# An antibody Fv against an eCIS core domain-containing protein

The starting design is an antibody Fv that sits across two largely helical stretches of its target, an eCIS core domain-containing protein.

Target: MYQEEQEPAPMPVQRKNNTGLPDHIKAGVEHLSGMSMDHVRVSYNSPRPAQLNAHAYAQGNRILMAPGQAHHVAHEAWHVVQQAQGRVAPTTQFAGQAINDSPALEREADVMGAKAASVGRGLV

Starting design: VH: QVQLQQSGPRLVRPSQTLSLTCAISGDSISSGIAMWSWIRQSPSRGLEWLGRTSVSFYAINYYAVSVKSRITVNPDTSRNQFTLQLNSVTPEDTALYYCARSSSSPFEPDAFAYWGQGTLVTVSS VL: QSALTQPASVSGSPGQSITISCTGTSSDVRGLDFVSWYQQHPDKAPKVLLYDASKRPSGVSSRFSGSKSGNTASLTISGLQAEDQADYHCSSVAFMFRYVFGGGTKLTVL

The two are predicted to dock like this:
């Protein structure tokens, strides 16, 4: 029987990161957006994205990543920013779920997700 | 377009609170993409960023370490303005104070692209 | 002391090119990919010239260009003009989510 490898205890600093976002991603997104990401929760290896014909998605405070898709988490984190800014409205439907598939918001999430990863490495 | 207009007293006595206001026109303080800073300038320290606020459900404020224990930056959405309060001032807080706007949008400069006119504040007895 | 070091002054003649340096001198500055440059005329607020080391906002002349190498960022002004006489400031992101500015450089156009 496997023992699950225990995650290391968070560093005892002023503010713990319990979101599931890598530290540099969280820091970069917070820097670029002016928004706290403390409320965000990431589920890795989720079966939910496939039910929406997607590799990952963000809905409100939650980010769900399909298996093997963790490297795109910064992109999804920026969708949380866009939703908190009130800039995300349904554009289509799939499997009874309202979906936003705006090309402009997707391009923004690509650019800002990559920038968050880069600037965040300098902030931690 | 976006304009930032500052107001507040120009003379403050030591140990008192410095309070400045930055009124915004041509943009909404609640835009969701804007971030609002105070920056000061003195001959001895040059430009010095002091703090940043934003308006969102999850807003987070950042303050420079040098003033963190004495500073508050607050938005006032009803008046489309934001304020600086710097407590327990000393003559070392004498400076030209600016408000400034930056943006979370990738289509705007990632920099302080809009500045107020500046307010020279003297801290003296 | 500033975490970013700039020369106190530089000078040049009209038509020449000049370069102003900005060097990270503190461990709080962990790279210069996000340097911004500002021009400030007397009694005026700073105006952004460059961001992200080398990008120009709309409306900024292509005479202003930026680069970085190692721990130094550079602003180059080509085709120097009398109205370029001003103070120039660099800034960068720094450790613990804060911004820092260099000490400023006074450019004199002779």
């Amino acid at each position: 029987m496997y023992q699950e490898e225990q995650e290391p205890a968070p560093m005892p600093v002023q503010r713990k990161n319990n979101t599931g976002l890598p530290d540099h991603i969280k820091a970069g997104v917070e820097h670029l957006s002016g928004m706290s990401m403390d409320h965000v929760r990431v589920s890795y290896n989720s079966p939910r994205p496939a039910q929406l014909n997607a590799h990952a998605y963000a809905q409100g405070n939650r980010i769900l990543m399909a298996p093997g898709q963790a490297h795109h988490v910064a992109h999804e984190a920026w969708h949380v920013v866009q939703q908190a800014q009130g800039r995300v409205a349904p554009t289509t439907q799939f499997a009874g779920q309202a979906i936003n598939d705006s090309p402009a918001l997707e391009r923004e999430a690509d650019v800002m997700g990559a920038k968050a990863a880069s600037v965040g490495r300098g902030l931690v | 377009q976006v304009q930032l207009q500052q107001s507040g007293p120009r003379l403050v006595r030591p140990s008192q609170t410095l309070s400045l206001t930055c009124a915004i026109s041509g943009d909404s303080i609640s835009s969701g993409i804007a971030m609002w800073s105070w920056i000061r300038q003195s001959p001895s320290r040059g430009l010095e960023w002091l703090g940043r606020t934003s308006v969102s459900f999850y807003a987070i404020n950042y303050y420079a370490v040098s003033v963190k224990s004495r500073i508050t930056v607050n938005p006032d959405t009803s008046r489309n303005q934001f304020t600086l309060q710097l407590n327990s001032v000393t003559p070392e807080d004498t400076a030209l104070y600016y408000c400034a706007r930056s943006s979370s949008s990738p289509f705007e400069p990632d920099a302080f692209a809009y500045w107020g006119q500046g307010t020279l504040v003297t801290v003296s007895s | 002391q500033s975490a970013l070091t700039q020369p106190a002054s530089v000078s040049g003649s009209p038509g020449q090119s000049i370069t102003i340096s900005c060097t990270g001198t503190s461990s709080d500055v962990r790279g210069l990919d996000f340097v911004s440059w500002y021009q400030q005329h007397p009694d005026k607020a700073p105006k952004v010239l460059l961001y992200d080391a080398s990008k120009r906002p709309s409306g900024v002349s292509s005479r202003f260009s930026g680069s970085k190498s190692g721990n130094t960022a550079s602003l180059t002004i080509s085709g120097l003009q009398a109205e370029d006489q001003a103070d120039y400031h660099c800034s960068s992101v720094a450790f613990m989510f804060r911004y820092v500015f260099g000490g400023g450089t006074k450019l004199t156009v002779l």

All structures and outcomes here come from computation, and none has been measured. Binder residues carry H: or L: for the heavy or light chain, and unprefixed residues are the target's. Numbering is sequential along each chain.

CDR-H1 and CDR-H2 lie along H31 to S36, where a target helix runs into a loop. CDR-H3 reaches V111, M112 and K115, while the light chain covers K115 to V124 and also meets H31.

## CDR-H2 and the target's C-terminal end

The first mutant pairs H:I60E with L:R30Y. H:I60 rests against G34, M35 and S36, with a backbone hydrogen bond to G34, while L:R30 touches G122 and bonds to the V124 backbone. What the pair does, basically, is cut predicted binding sharply. No reliable pose emerges. A charge against that loop may be costly, but either swap could be responsible.

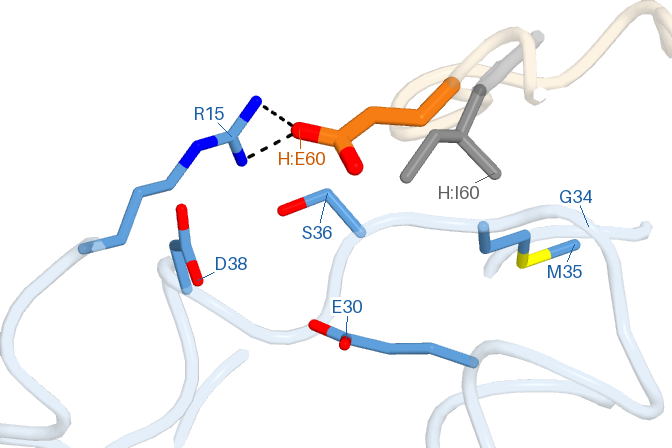
H:I60E near E30, G34, M35 and S36, with the old side chain gray, the new one orange and target residues blue. Dashes in these pictures mark polar contacts in a single prediction; a bond that most other predictions lack is treated as absent in the text.

Next come L:F95K and L:M96G in CDR-L3. The phenylalanine lies against L123 and V124, and the methionine only grazes L123. This variant is predicted to engage the target more strongly than the start, so both swaps are kept. L:K95 still touches V124, and the two new residues pair their backbones with those of G122 and L123. That pairing probably explains the gain, though neither swap can be credited alone.

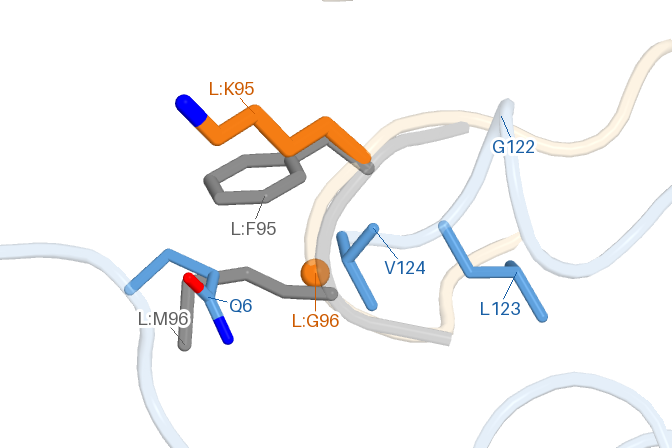
L:F95K and L:M96G beside G122, L123 and V124, with the old binder laid onto the new pose.

H:R52L replaces an arginine that hydrogen-bonds to the H31 backbone. Should it be adopted, the target is expected to be held far more weakly, so the arginine stays. The mutant cannot be placed with confidence. Leucine's side chain has no donor for a backbone carbonyl, which plausibly removes an anchor.

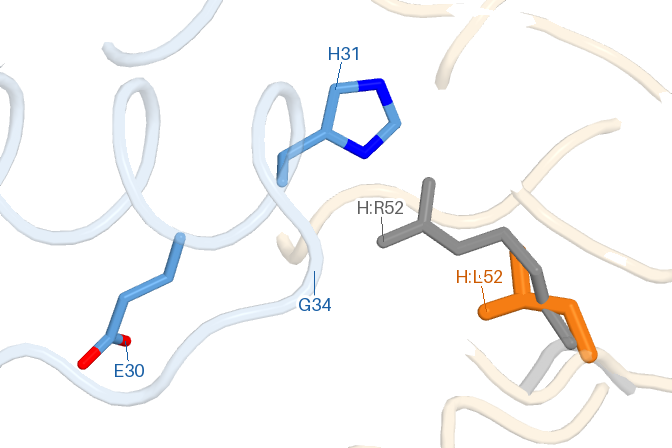
H:R52L near E30, H31 and G34, with the variant laid onto the earlier design's pose.

## The helix around K115

H:D110W arrives with L:F34Y. The aspartate forms a salt bridge with K115, and the phenylalanine covers K115, S118 and V119. The binder bearing both is modelled to engage far less tightly than the best design so far, and is dropped. L:Y34 keeps the same neighbors, but H:W110 now meets L32, and CDR-L3 loses contacts with A27 and L123. The missing salt bridge is the likelier cause, although it is not tested separately.

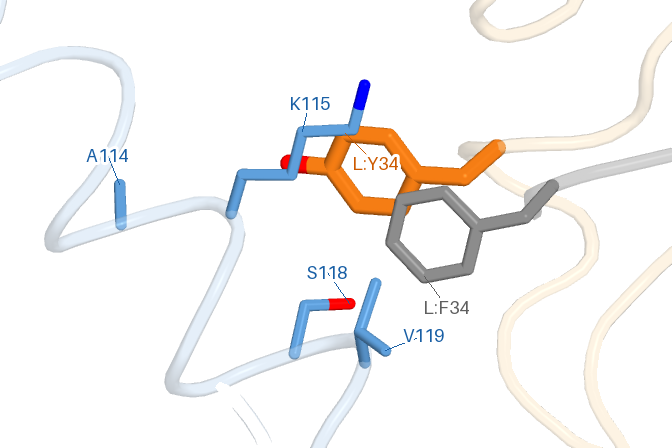
L:F34Y beside A114, K115, S118 and V119.

## The heavy chain along H31 to S36

H:I60H changes the isoleucine that now contacts E30, M35 and S36 and bonds to G34. Its basic effect is to reduce predicted binding, so it is set aside. The histidine keeps the G34 bond and S36 contact and adds a hydrogen bond to R15, but leaves E30 and M35. Nonpolar packing seems to be worth more here than a polar contact, which would also fit the glutamate mutant.

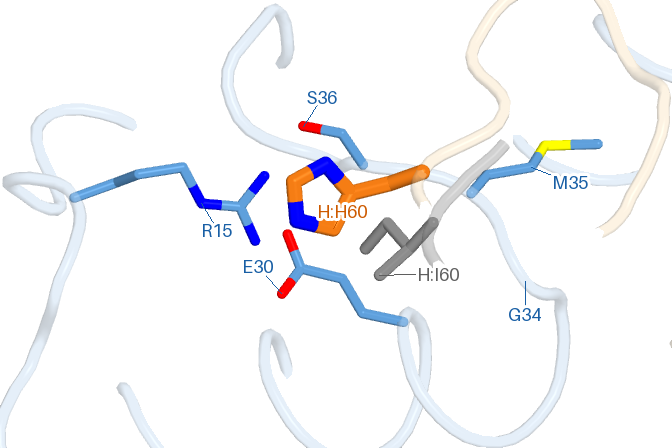
H:I60H among R15, E30, G34, M35 and S36.

H:R52K and H:N61D alter the arginine bonded to H31 and an asparagine with no lasting target contact. In the prediction, this variant engages far less strongly than the best design so far and is discarded. There is no dependable pose to inspect. Lysine may lack arginine's reach and bonding geometry despite sharing its charge, but the new aspartate could also be at fault.

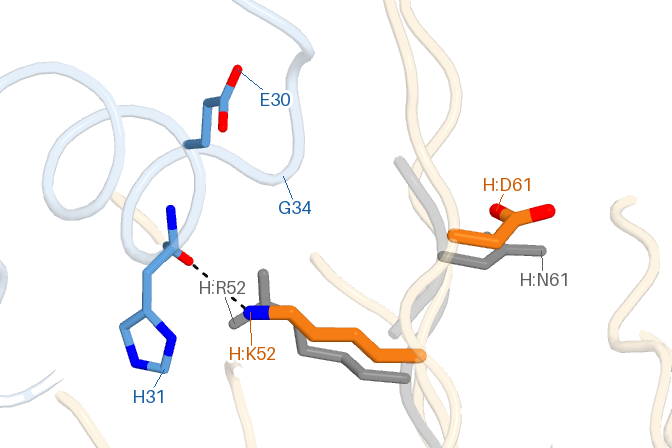
H:R52K and H:N61D with E30, H31 and G34.

H:M35H swaps a CDR-H1 methionine that leans on L32. With it adopted, the target is predicted to be held more tightly, and it carries forward. The histidine hydrogen-bonds to the L32 backbone. Nearby, H:S56 takes over from H:S54 in bonding to G34 and H:Y62 settles against H31, while contacts with Q85 and E108 are lost. Carbonyls near a helix end often lack partners, which may be why a donor suits this spot.

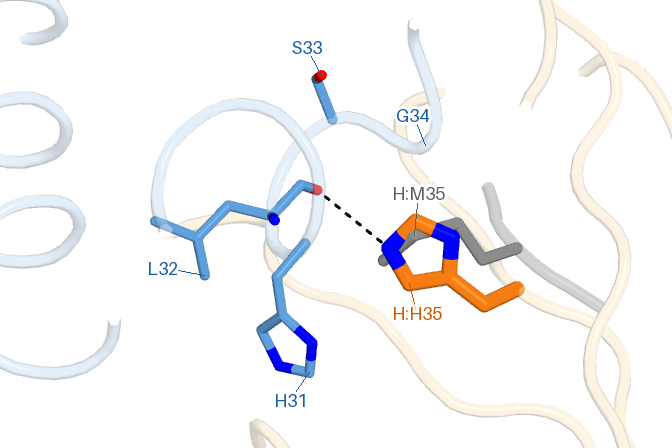
H:M35H beside H31, L32, S33 and G34.

## The light chain at H31 and V124, and the CDR-H2 tip

L:R30K is paired with L:Y99L. At this stage the arginine only brushes R121, G122 and V124, while the tyrosine rests on H31. The binder bearing them is computed to engage less tightly than the best design so far, so neither stays. L:K30 touches G122 and bonds to the V124 backbone, but L:L99 hardly reaches H31. Losing the tyrosine ring there is a reasonable suspect, though the swaps are not separated.

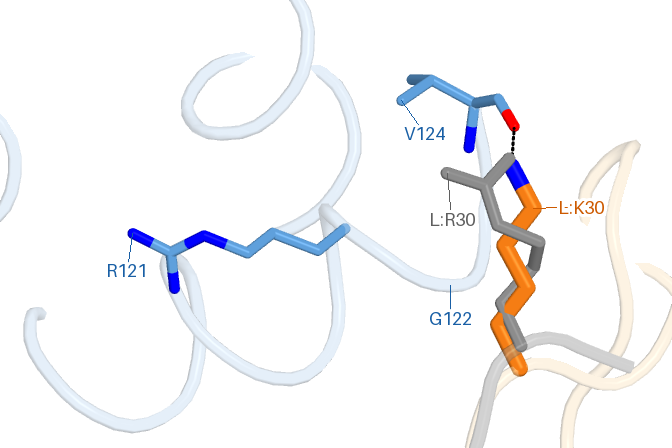
L:R30K near R121, G122 and V124.

H:F57P and L:F97G remove two phenylalanines. The first skims M35 and A84, and the second lies against A27, L123 and V124. What they do together is boost predicted binding, and both are kept. H:P57 fits against M35 and A84, and the L:G97 backbone hydrogen-bonds to H31. Proline may steady its loop and glycine may let CDR-L3 approach more closely, but their shares are unknown.

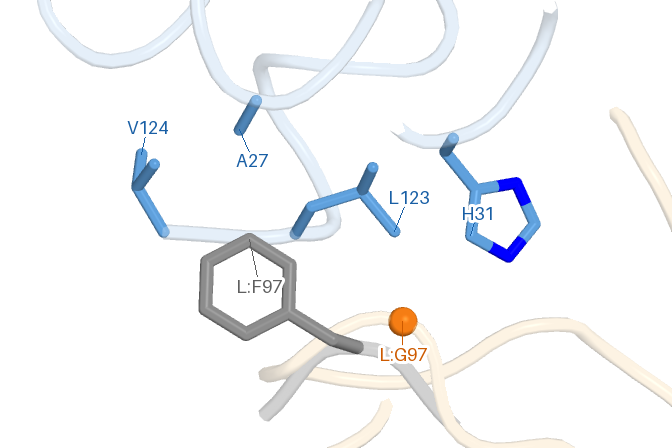
L:F97G with A27, H31, L123 and V124.

H:Y58Q comes with L:V93T. The tyrosine pairs backbones with S36 and contacts S36 and H39, whereas the valine just grazes H31, V119 and L123. This variant is predicted to engage about as strongly as the best design so far, which stands. H:Q58 keeps the backbone bond and hydrogen-bonds to H39, and L:T93 remains peripheral. The backbone at H:58 probably matters more than the ring.

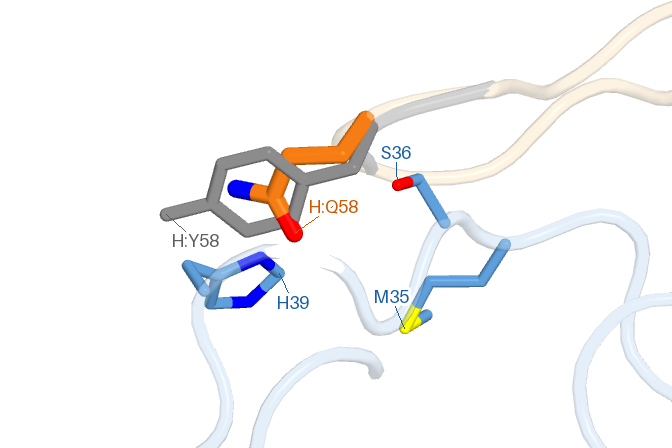
H:Y58Q beside M35, S36 and H39.

## From S118 to V124, and the G34 loop

In CDR-L1, L:D28E and L:F34L change an aspartate that scarcely meets G122 and a phenylalanine lying on S118 and V119. Should they be adopted, the target is expected to be held about equally tightly, so the design stays as it is. L:E28 has no stable contact, L:L34 retains V119, and L:D33 gains a hydrogen bond to S118. A smaller hydrophobe appears adequate here.

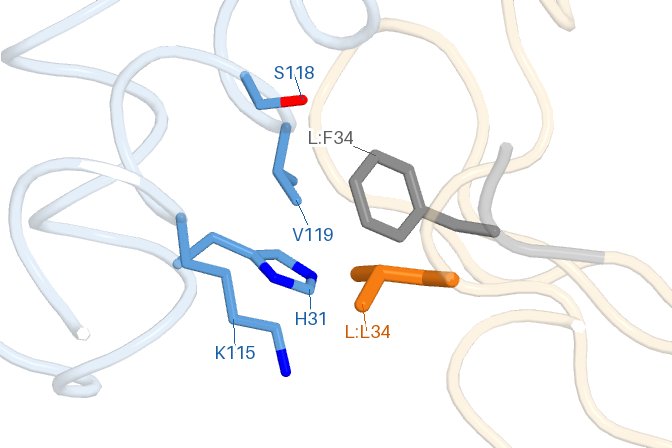
L:F34L with H31, K115, S118 and V119.

L:G96R puts a long, charged side chain on the glycine whose backbone pairs with L123. The binder bearing it is modelled to engage about as tightly as the best design so far, and glycine stays. The backbone bond survives, although L:K95 slips off V124. This suggests the position works through its main chain.

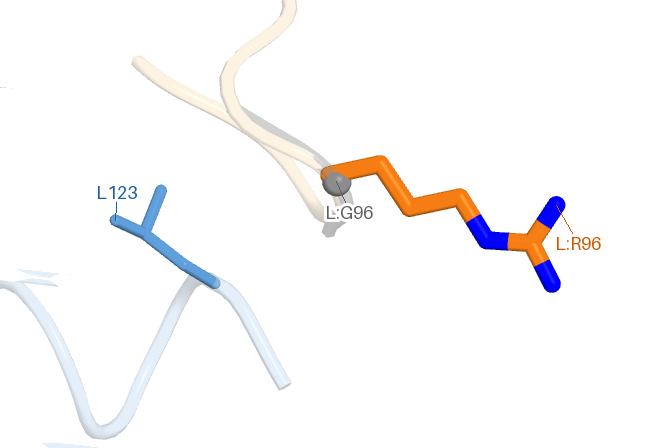
L:G96R next to L123.

H:S56G and L:G96D change a serine that bonds to the G34 backbone and touches M35, plus the same L123-bonded glycine. Basically, they leave predicted binding about where it was, and neither is taken up. L:D96 keeps the L123 bond, so either charge seems tolerated. H:G56 loses the serine's contacts, perhaps offset by H:S54 moving against G34.

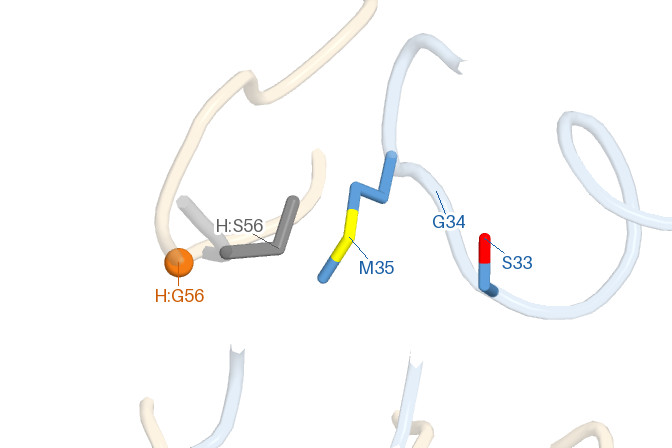
H:S56G beside S33, G34 and M35.

L:K95R replaces the lysine that pairs backbones with G122 and touches V124. This variant is predicted to engage about as strongly as the best design so far, so lysine remains. Arginine keeps the V124 contact without the G122 bond, and the contacts don't explain why that loss costs so little.

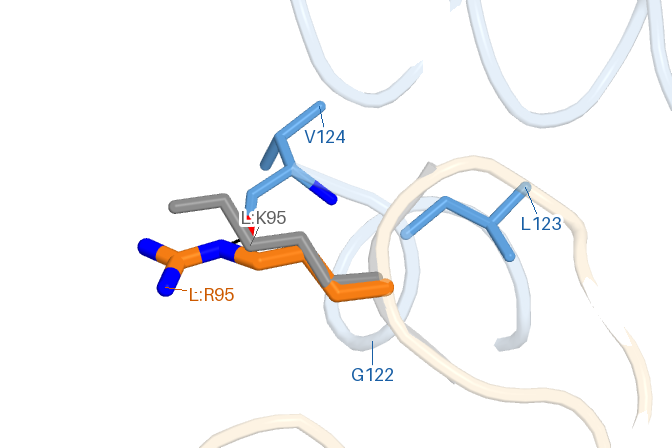
L:K95R near G122, L123 and V124.

## What this target wants

The best design overall carries H:M35H, H:F57P, L:F95K, L:M96G and L:F97G. Its interface is confidently modelled, and its predicted binding is far better than the start's.

Its sequence: VH: QVQLQQSGPRLVRPSQTLSLTCAISGDSISSGIAHWSWIRQSPSRGLEWLGRTSVSPYAINYYAVSVKSRITVNPDTSRNQFTLQLNSVTPEDTALYYCARSSSSPFEPDAFAYWGQGTLVTVSS VL: QSALTQPASVSGSPGQSITISCTGTSSDVRGLDFVSWYQQHPDKAPKVLLYDASKRPSGVSSRFSGSKSGNTASLTISGLQAEDQADYHCSSVAKGGRYVFGGGTKLTVL

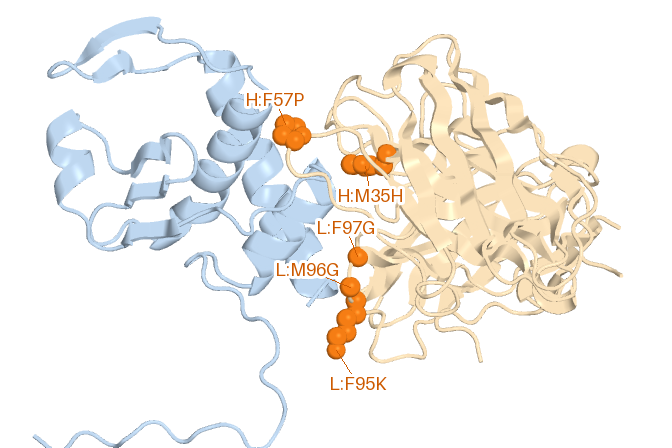
The whole final complex, with the target pale blue, the binder pale orange and side chains that differ from the start as orange spheres.

The predictions favor a binder that hydrogen-bonds to exposed target backbone at H31 to S36 and at G122 to V124. On the heavy chain, that means histidine at H:35 and arginine at H:52, supported by nonpolar isoleucine at H:60. Paired swaps also point, less firmly, to an acid at H:110 facing K115 and an aromatic ring at L:99 against H31.

They also favor proline at H:57 together with glycine at L:97, and lysine or arginine at L:95 beside an L:96 backbone that pairs with L123. There appears to be room for variation at H:56, H:58, L:28, L:34, L:93 and L:96. The changes to avoid are replacing H:R52, putting a polar or charged residue at H:60 and, probably, trading the K115 salt bridge for bulk.